Side-chain replacements in a nanobody modelled against a Streptomyces protein

The target is a muconolactone isomerase domain-containing protein from Streptomyces, and the sequence used may be just one domain of it. Its site combines a helical surface with neighbouring strands and loops.

Target sequence: MSQPPKTSVLAVFATTPHTTEDDIAKVVGAELAHVKELVDAGVIDRGYHRTDRRGAVLLVNAETTDAAKEILDDLPAVKAGVIELASIIPLVPLPLPQG

Starting nanobody (VHH) binder: QVQLVESGGGSVQAGGSLRLSCAASGNTSILFQVGWFRQAPGKEREGVAALHRIVGTTYYADSVKGRFTVSLDNAKNTVYLQMNSLKPEDTALYYCAASADMYAPISISPKDYNYWGQGTQVTVSA

This is the structural model for those sequences.
Amino acid sequence: MSQPPKTSVLAVFATTPHTTEDDIAKVVGAELAHVKELVDAGVIDRGYHRTDRRGAVLLVNAETTDAAKEILDDLPAVKAGVIELASIIPLVPLPLPQG
Amino acid sequence: QVQLVESGGGSVQAGGSLRLSCAASGNTSILFQVGWFRQAPGKEREGVAALHRIVGTTYYADSVKGRFTVSLDNAKNTVYLQMNSLKPEDTALYYCAASADMYAPISISPKDYNYWGQGTQVTVSA
Repeated sequence: MSQPPKTSVLAVFATTPHTTEDDIAKVVGAELAHVKELVDAGVIDRGYHRTDRRGAVLLVNAETTDAAKEILDDLPAVKAGVIELASIIPLVPLPLPQG
Repeated sequence: QVQLVESGGGSVQAGGSLRLSCAASGNTSILFQVGWFRQAPGKEREGVAALHRIVGTTYYADSVKGRFTVSLDNAKNTVYLQMNSLKPEDTALYYCAASADMYAPISISPKDYNYWGQGTQVTVSA
């Protein structure tokens, strides 16, 4: 029997309107440590810088957007009000042709 | 507090090589990217190379691609700029700079950097 498609959650973050570079500097150490834990645990699959504005995009291994949001609300930068979740989108794989 | 100290500058003939070092001290865990910049007399400061400290990606100005290599030694908190096939137009005061902005893409624009060293002189004679 085949397994159901793996579900992922795309989380789009933006810095909050009042965030300064100093605010980022204060949380970056804790944020990197927490993100590393999630990556090592297989919870965060990959991340991207945004080029449209300051922020990030994370691909999270979670079954629902609620499960992903619970995980992401614990991020130090979220708790400090430095970044906020602008969009959250549940995904399943799209089969693409291979070379 | 973060301090950056460049070293390794000097004089060399065209075609030669130099390696610049940027030693970071203080609260260096907050530094997300490190860049090399240069300023020749009468010119604006320009970006040369940048390195994302966590992911290791690099970005180079077109004028130095294939000749310069930026690298990182995390154990020593030191970033290097290996400069090969030097030309007289590479003559400049070279600066190391760093940014704690983990939410911005890699950049060689000076305005995206908020920690700066004092510079080390590189002089390339014909």

Numbering is sequential along each chain. The target's helical surface carries Glu21, Ile24, Ala25, Val28, Gly29, Glu31 and Leu32; its strands supply Thr15, Gly55 and Ile83, and its loops include His49, Arg54 and Val82. All structures and rankings here are computed, not measured. Each variant is made from and compared with the reference, the best design so far.

The first variant combines I54H and Y103I. Binder Ile54, in the CDR2 loop, rests on target Leu32, while binder Tyr103, in CDR3, lies in a pocket formed by target Thr15, Ile24, Gly55 and Ile83 and shares a backbone hydrogen bond with Gly55. The variant ranks worse and has no reliable pose. Either replacement could disturb nonpolar packing.

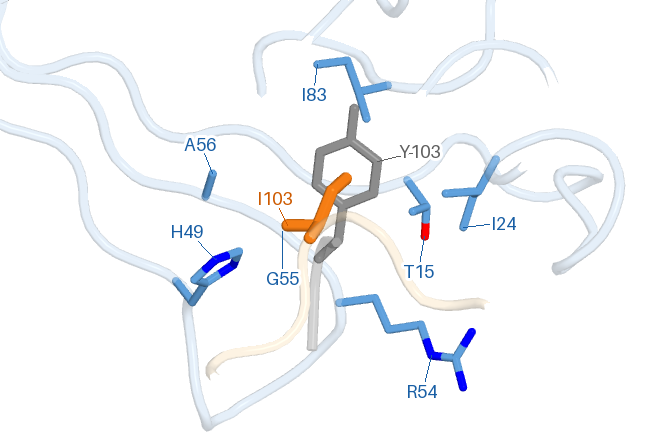
Y103I is shown near target Thr15, Ile24, Gly55 and Ile83, with the old side chain gray, the new one orange and target residues blue. The close-ups each come from a single predicted structure, whose polar contacts are dashed; the text follows the consensus of the predictions, so the two can differ.

Y103F removes the hydroxyl from that same tyrosine, and Y115W enlarges a binder residue that grazes target Ala25. The ranking is essentially unchanged, and the starting design remains the reference. Both new residues keep the old contacts, suggesting that the hydroxyl is dispensable.

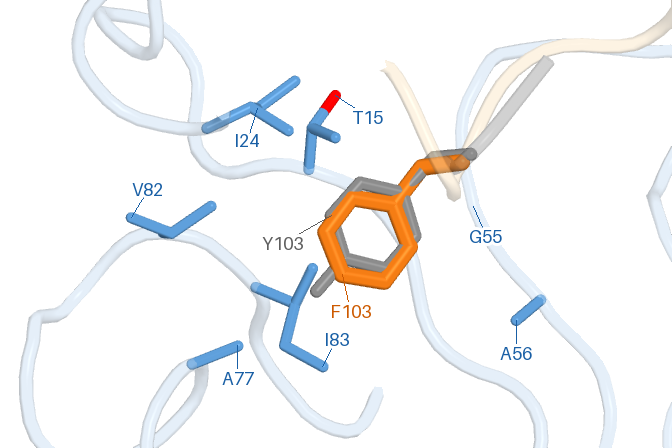
Y103F is shown among target Thr15, Ile24, Gly55 and Ile83.

I30L alters a CDR1 residue resting on target Val28, and P105S replaces a proline that brushes target His49, Arg50 and Thr51. This pair ranks worse. No dependable pose emerges; altered side-chain branching or a more flexible CDR3 might be responsible.

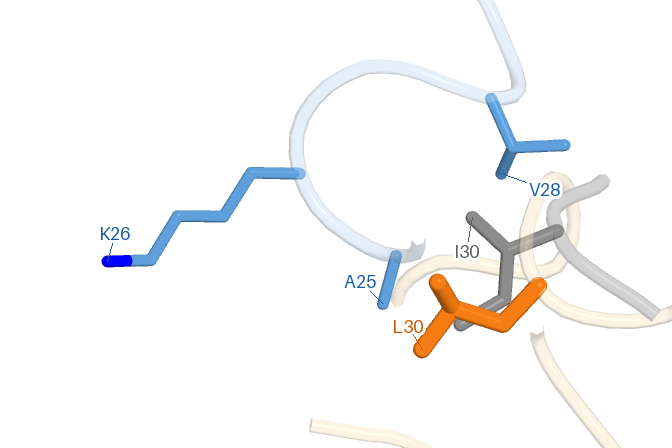
I30L appears beside target Ala25, Lys26 and Val28.

I30D puts a charge at the same Val28 contact, while A104T changes a binder residue whose backbone hydrogen-bonds to target His49. The variant ranks worse, and its placement is uncertain. Aspartate is generally a poor partner for valine, though its effect is not separated from the threonine's.

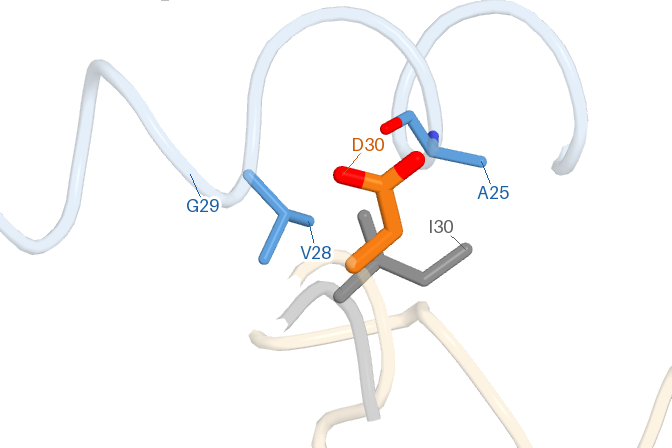
I30D appears beside target Ala25, Val28 and Gly29.

Y103E replaces the ring lying against target Ile24 and Ile83, and N114L replaces the binder's hydrogen-bond partner for target Glu21. Together they rank worse, with no trustworthy pose. A charge among nonpolar groups and a nonpolar group beside a charge are both plausible mismatches.

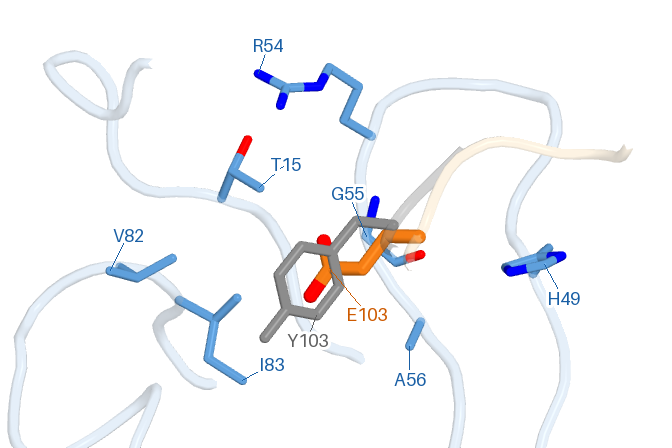
Y103E, laid onto the earlier design's pose, is shown with target Thr15, Gly55, Val82 and Ile83.

F32T, D101S and Y103N come together. Binder Phe32 contacts target Leu32; binder Asp101 forms a salt bridge with target Arg54, near the like charge of target Glu21; and binder Tyr103 occupies its largely nonpolar pocket. The result ranks worse. It cannot be placed reliably, perhaps because two rings and a charge pair disappear at once.

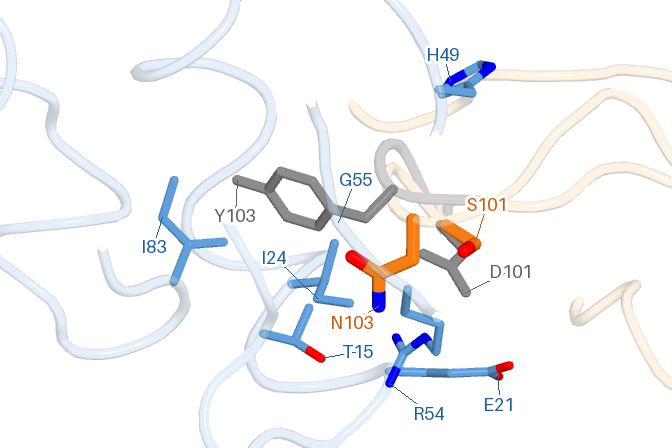
Y103N and D101S, laid onto the earlier design's pose, are shown with target Glu21, Ile24, Arg54 and Ile83.

Y103L, N114P and Y115G change the binder's pocket residue, its hydrogen bond to target Glu21 and its light contact with target Ala25. This variant also ranks worse and lacks a credible pose. Leucine may fill the pocket less well than a ring, and proline and glycine may reshape the loop.

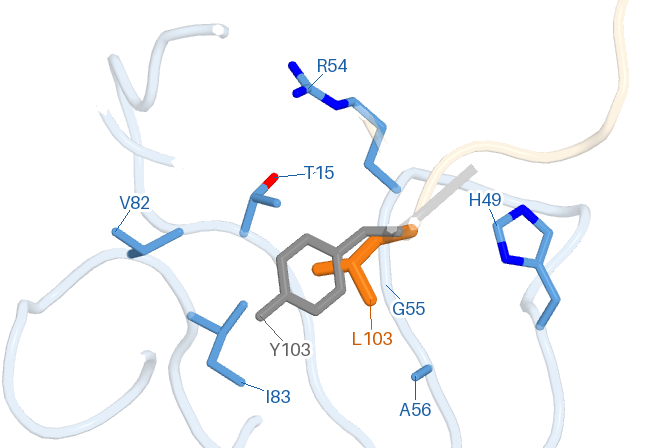
Y103L is shown among target Thr15, Gly55, Val82 and Ile83.

I54L and Y103H revisit the target's Leu32 and pocket, alongside M102T. Binder Met102 spans target Val28, Glu31 and Leu32, and its backbone hydrogen-bonds to target His49. The combination ranks worse, leaving the pose unresolved. Threonine and histidine are smaller than the residues they replace and fairly polar, which may suit these surfaces poorly.

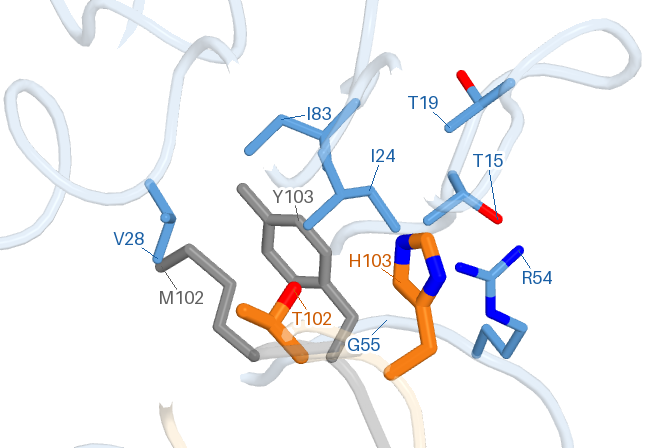
Y103H and M102T, laid onto the earlier design's pose, are shown with target Thr15, Ile24, Val28 and Ile83.

F32Y adds a hydroxyl to the ring on target Leu32, and Y103F removes one from the ring in the pocket. The variant ranks far better and becomes the reference. Binder Tyr32 keeps its Leu32 contact and adds packing and a hydrogen bond with target His49, while binder Phe103 adds target Val82 to the earlier pocket contacts. Since the previous variant with Y103F ranked level, the new hydrogen bond is a plausible contributor, but neither replacement is tested alone.

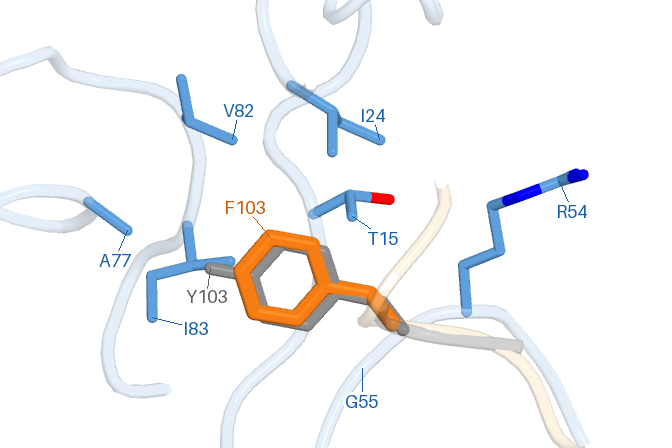
Y103F is shown with target Thr15, Ile24, Val82 and Ile83.

M102L changes the side chain across target Val28, Glu31 and Leu32, and F103Y restores the hydroxyl in the pocket. Against the new reference, this ranks far worse. Binder Leu102 touches the same three residues, and binder Tyr103 trades target Val82 for Arg54. Leucine's branching or the hydroxyl may fit poorly, but these modest contact changes do not explain so large a drop.

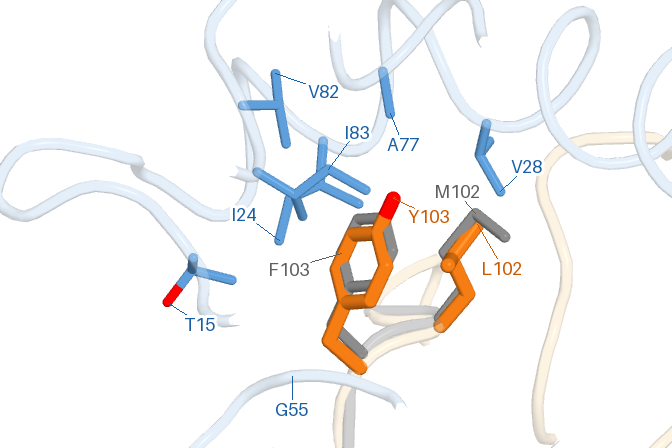
F103Y and M102L appear with target Ile24, Val28, Val82 and Ile83.

V55G, A104I and N114S follow. Binder Val55 has no persistent target contact, binder Ala104 now only brushes target His49, and binder Asn114 both touches and hydrogen-bonds to target Glu21. The variant ranks better, and all three replacements are carried forward. Binder Ile104 makes a backbone hydrogen bond to His49 and lies against target Arg54, while binder Ser114 keeps the Glu21 bond. Elsewhere, binder Asp101 gains target Ile24 and binder Phe103 loses target Val82. Isoleucine may help by covering the hydrocarbon part of the arginine, though its share is unknown.

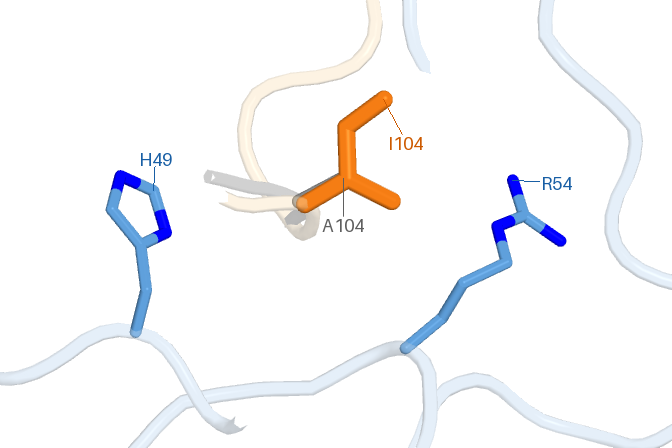
A104I appears beside target His49 and Arg54.

S29D and H52N replace binder residues that only graze target Val28 and His49, respectively. Ranking better, this variant becomes the reference. Binder Asp29 brushes target Gly29, binder Asn52 makes no lasting contact, and the backbone hydrogen bond from binder Met102 to target His49, seen in the starting design, returns. The new side chains' contacts do not explain the gain, which may come indirectly from loop positioning.

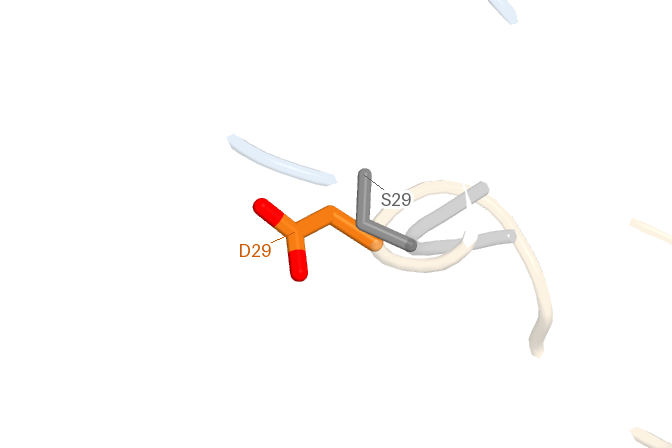
S29D is shown with no target residue close enough to be drawn.

A100D replaces a small binder residue resting on target Ala25, and F103R replaces the ring in the pocket, which in this reference again reaches target Val82. The pair ranks far worse and yields no reliable pose. Both put charges against nonpolar surfaces, where shedding bound water is probably costly.

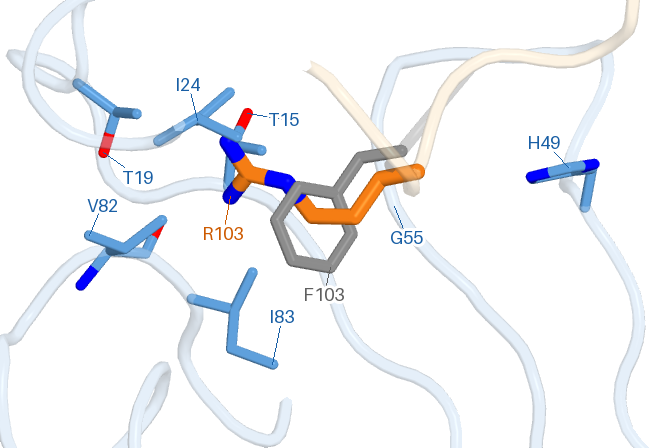
F103R, laid onto the earlier design's pose, is shown with target Thr15, Ile24, Val82 and Ile83.

D101E lengthens the acid paired with target Arg54, and I104R replaces the isoleucine lying against that arginine. The variant ranks about level, so the reference stands. Binder Glu101 keeps the salt bridge and touches target Glu21 in place of Ile24. Binder Arg104 loses the packing and the backbone bond to target His49, and brings a like charge near Arg54. The contacts leave it unclear why this costs so little.

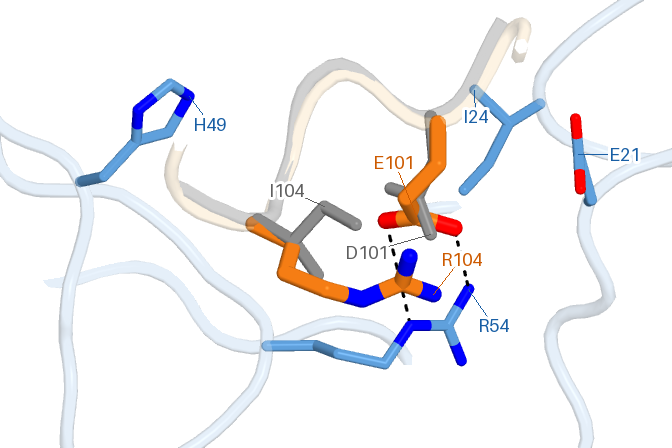
D101E and I104R appear with target Glu21, Ile24, His49 and Arg54.

D29E extends the binder acid that brushes target Gly29, and R53I replaces a CDR2 arginine with no sustained target contact. The ranking hardly moves, and neither replacement is kept. Binder Glu29 only grazes target Val28, and binder Ile53 gains no lasting partner. Both positions probably lie too far toward the edge of the interface for these changes to matter much.

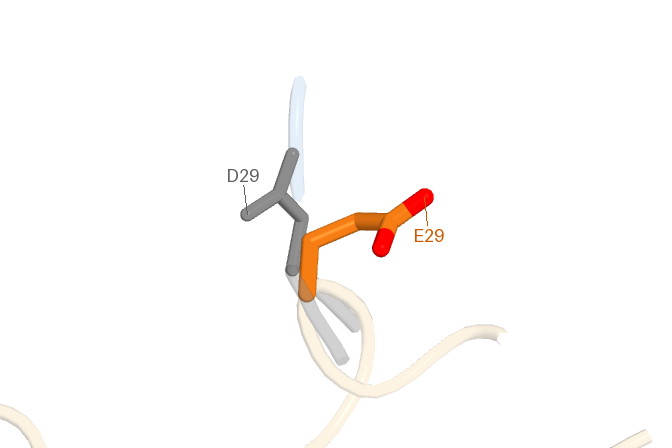
D29E is shown with no target residue near enough to appear.

D101S replaces the binder acid that touches target Ile24 and forms the salt bridge with target Arg54, while I104L changes the branching of the side chain against that arginine. The variant ranks worse. Binder Leu104 preserves the isoleucine's contacts, whereas binder Ser101 only skims target Glu21, Ile24 and Arg54. The lost salt bridge is the likelier cause, and new packing of binder Ser114 against Glu21 apparently does not compensate.

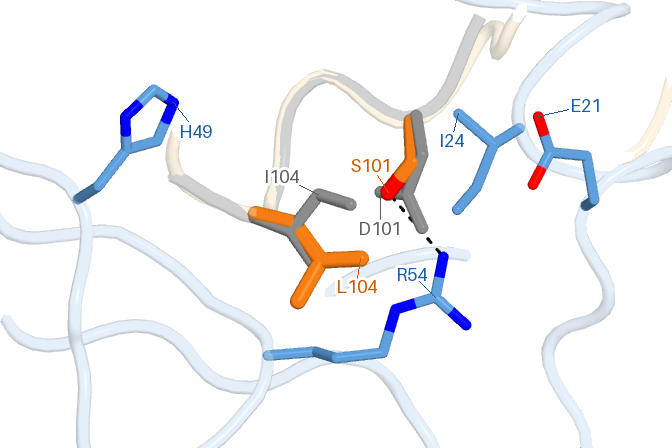
D101S and I104L appear with target Glu21, Ile24, His49 and Arg54.

I30F and I54R replace two binder isoleucines, the first now resting on target Ala25 and Val28 and the second on target Leu32. Together they rank worse. Binder Phe30 keeps Ala25 but loses Val28, the binder's new arginine still lies against Leu32, and binder Phe103 picks up a contact with target Arg54. The drop may reflect the lost valine contact, a charge placed beside a leucine, or both.

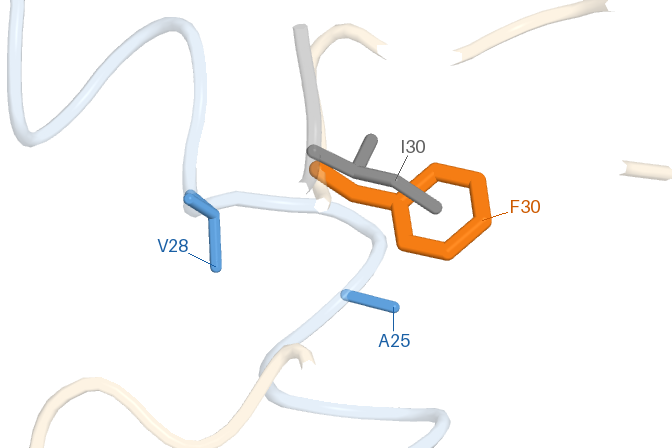
I30F appears beside target Ala25 and Val28.

Y32M replaces the binder ring that contacts target Leu32 and hydrogen-bonds to target His49, and D101V replaces the acid paired with target Arg54. This variant ranks far worse and cannot be placed with confidence. Neither new side chain can reproduce the polar interaction of the old one, and losing both at once plausibly accounts for the size of the drop.

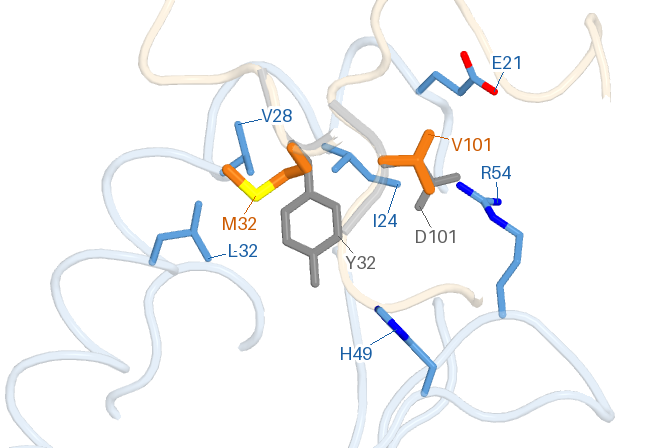
D101V and Y32M, laid onto the earlier design's pose, are shown with target Ile24, Leu32, His49 and Arg54.

The best design overall is the reference established by S29D and H52N, which also carries F32Y, V55G, Y103F, A104I and N114S. It ranks far better than the starting design, and its interface is predicted with confidence.

Final binder sequence: QVQLVESGGGSVQAGGSLRLSCAASGNTDILYQVGWFRQAPGKEREGVAALNRIGGTTYYADSVKGRFTVSLDNAKNTVYLQMNSLKPEDTALYYCAASADMFIPISISPKDYSYWGQGTQVTVSA

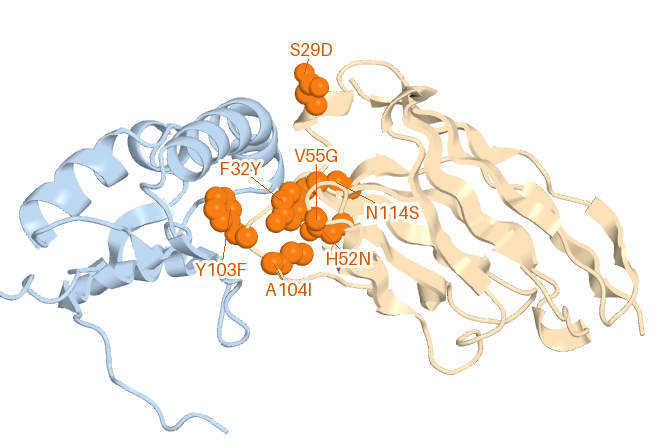
The whole final complex is shown with the target pale blue, the binder pale orange and the side chains that differ from the start as orange spheres.

The predictions favor a binder whose CDR3 carries most of the interface, though every preference is inferred from replacements made in combination. Binder position 103 suits a six-membered aromatic ring, phenylalanine in the best design, set among target Thr15, Ile24, Val82 and Ile83 with its backbone bonded to target Gly55. Beside it, the favored binder residues are methionine at 102 across target Val28, Glu31 and Leu32, an acid at 101 for the salt bridge with target Arg54, and a small alanine at 100 against target Ala25. Isoleucine at 104 fits but appears replaceable, and a small hydrogen-bond donor at 114, serine or asparagine, serves target Glu21.

Outside CDR3, the predictions favor binder Tyr32, which reaches both Leu32 and His49 of the target, and isoleucines at binder positions 30 and 54 against the nonpolar face of the helix. They disfavor charged, smaller polar or aliphatic side chains at binder position 103, charges at the nonpolar contacts made by positions 30, 54 and 100, and loss of the acid at 101 or the ring at 32.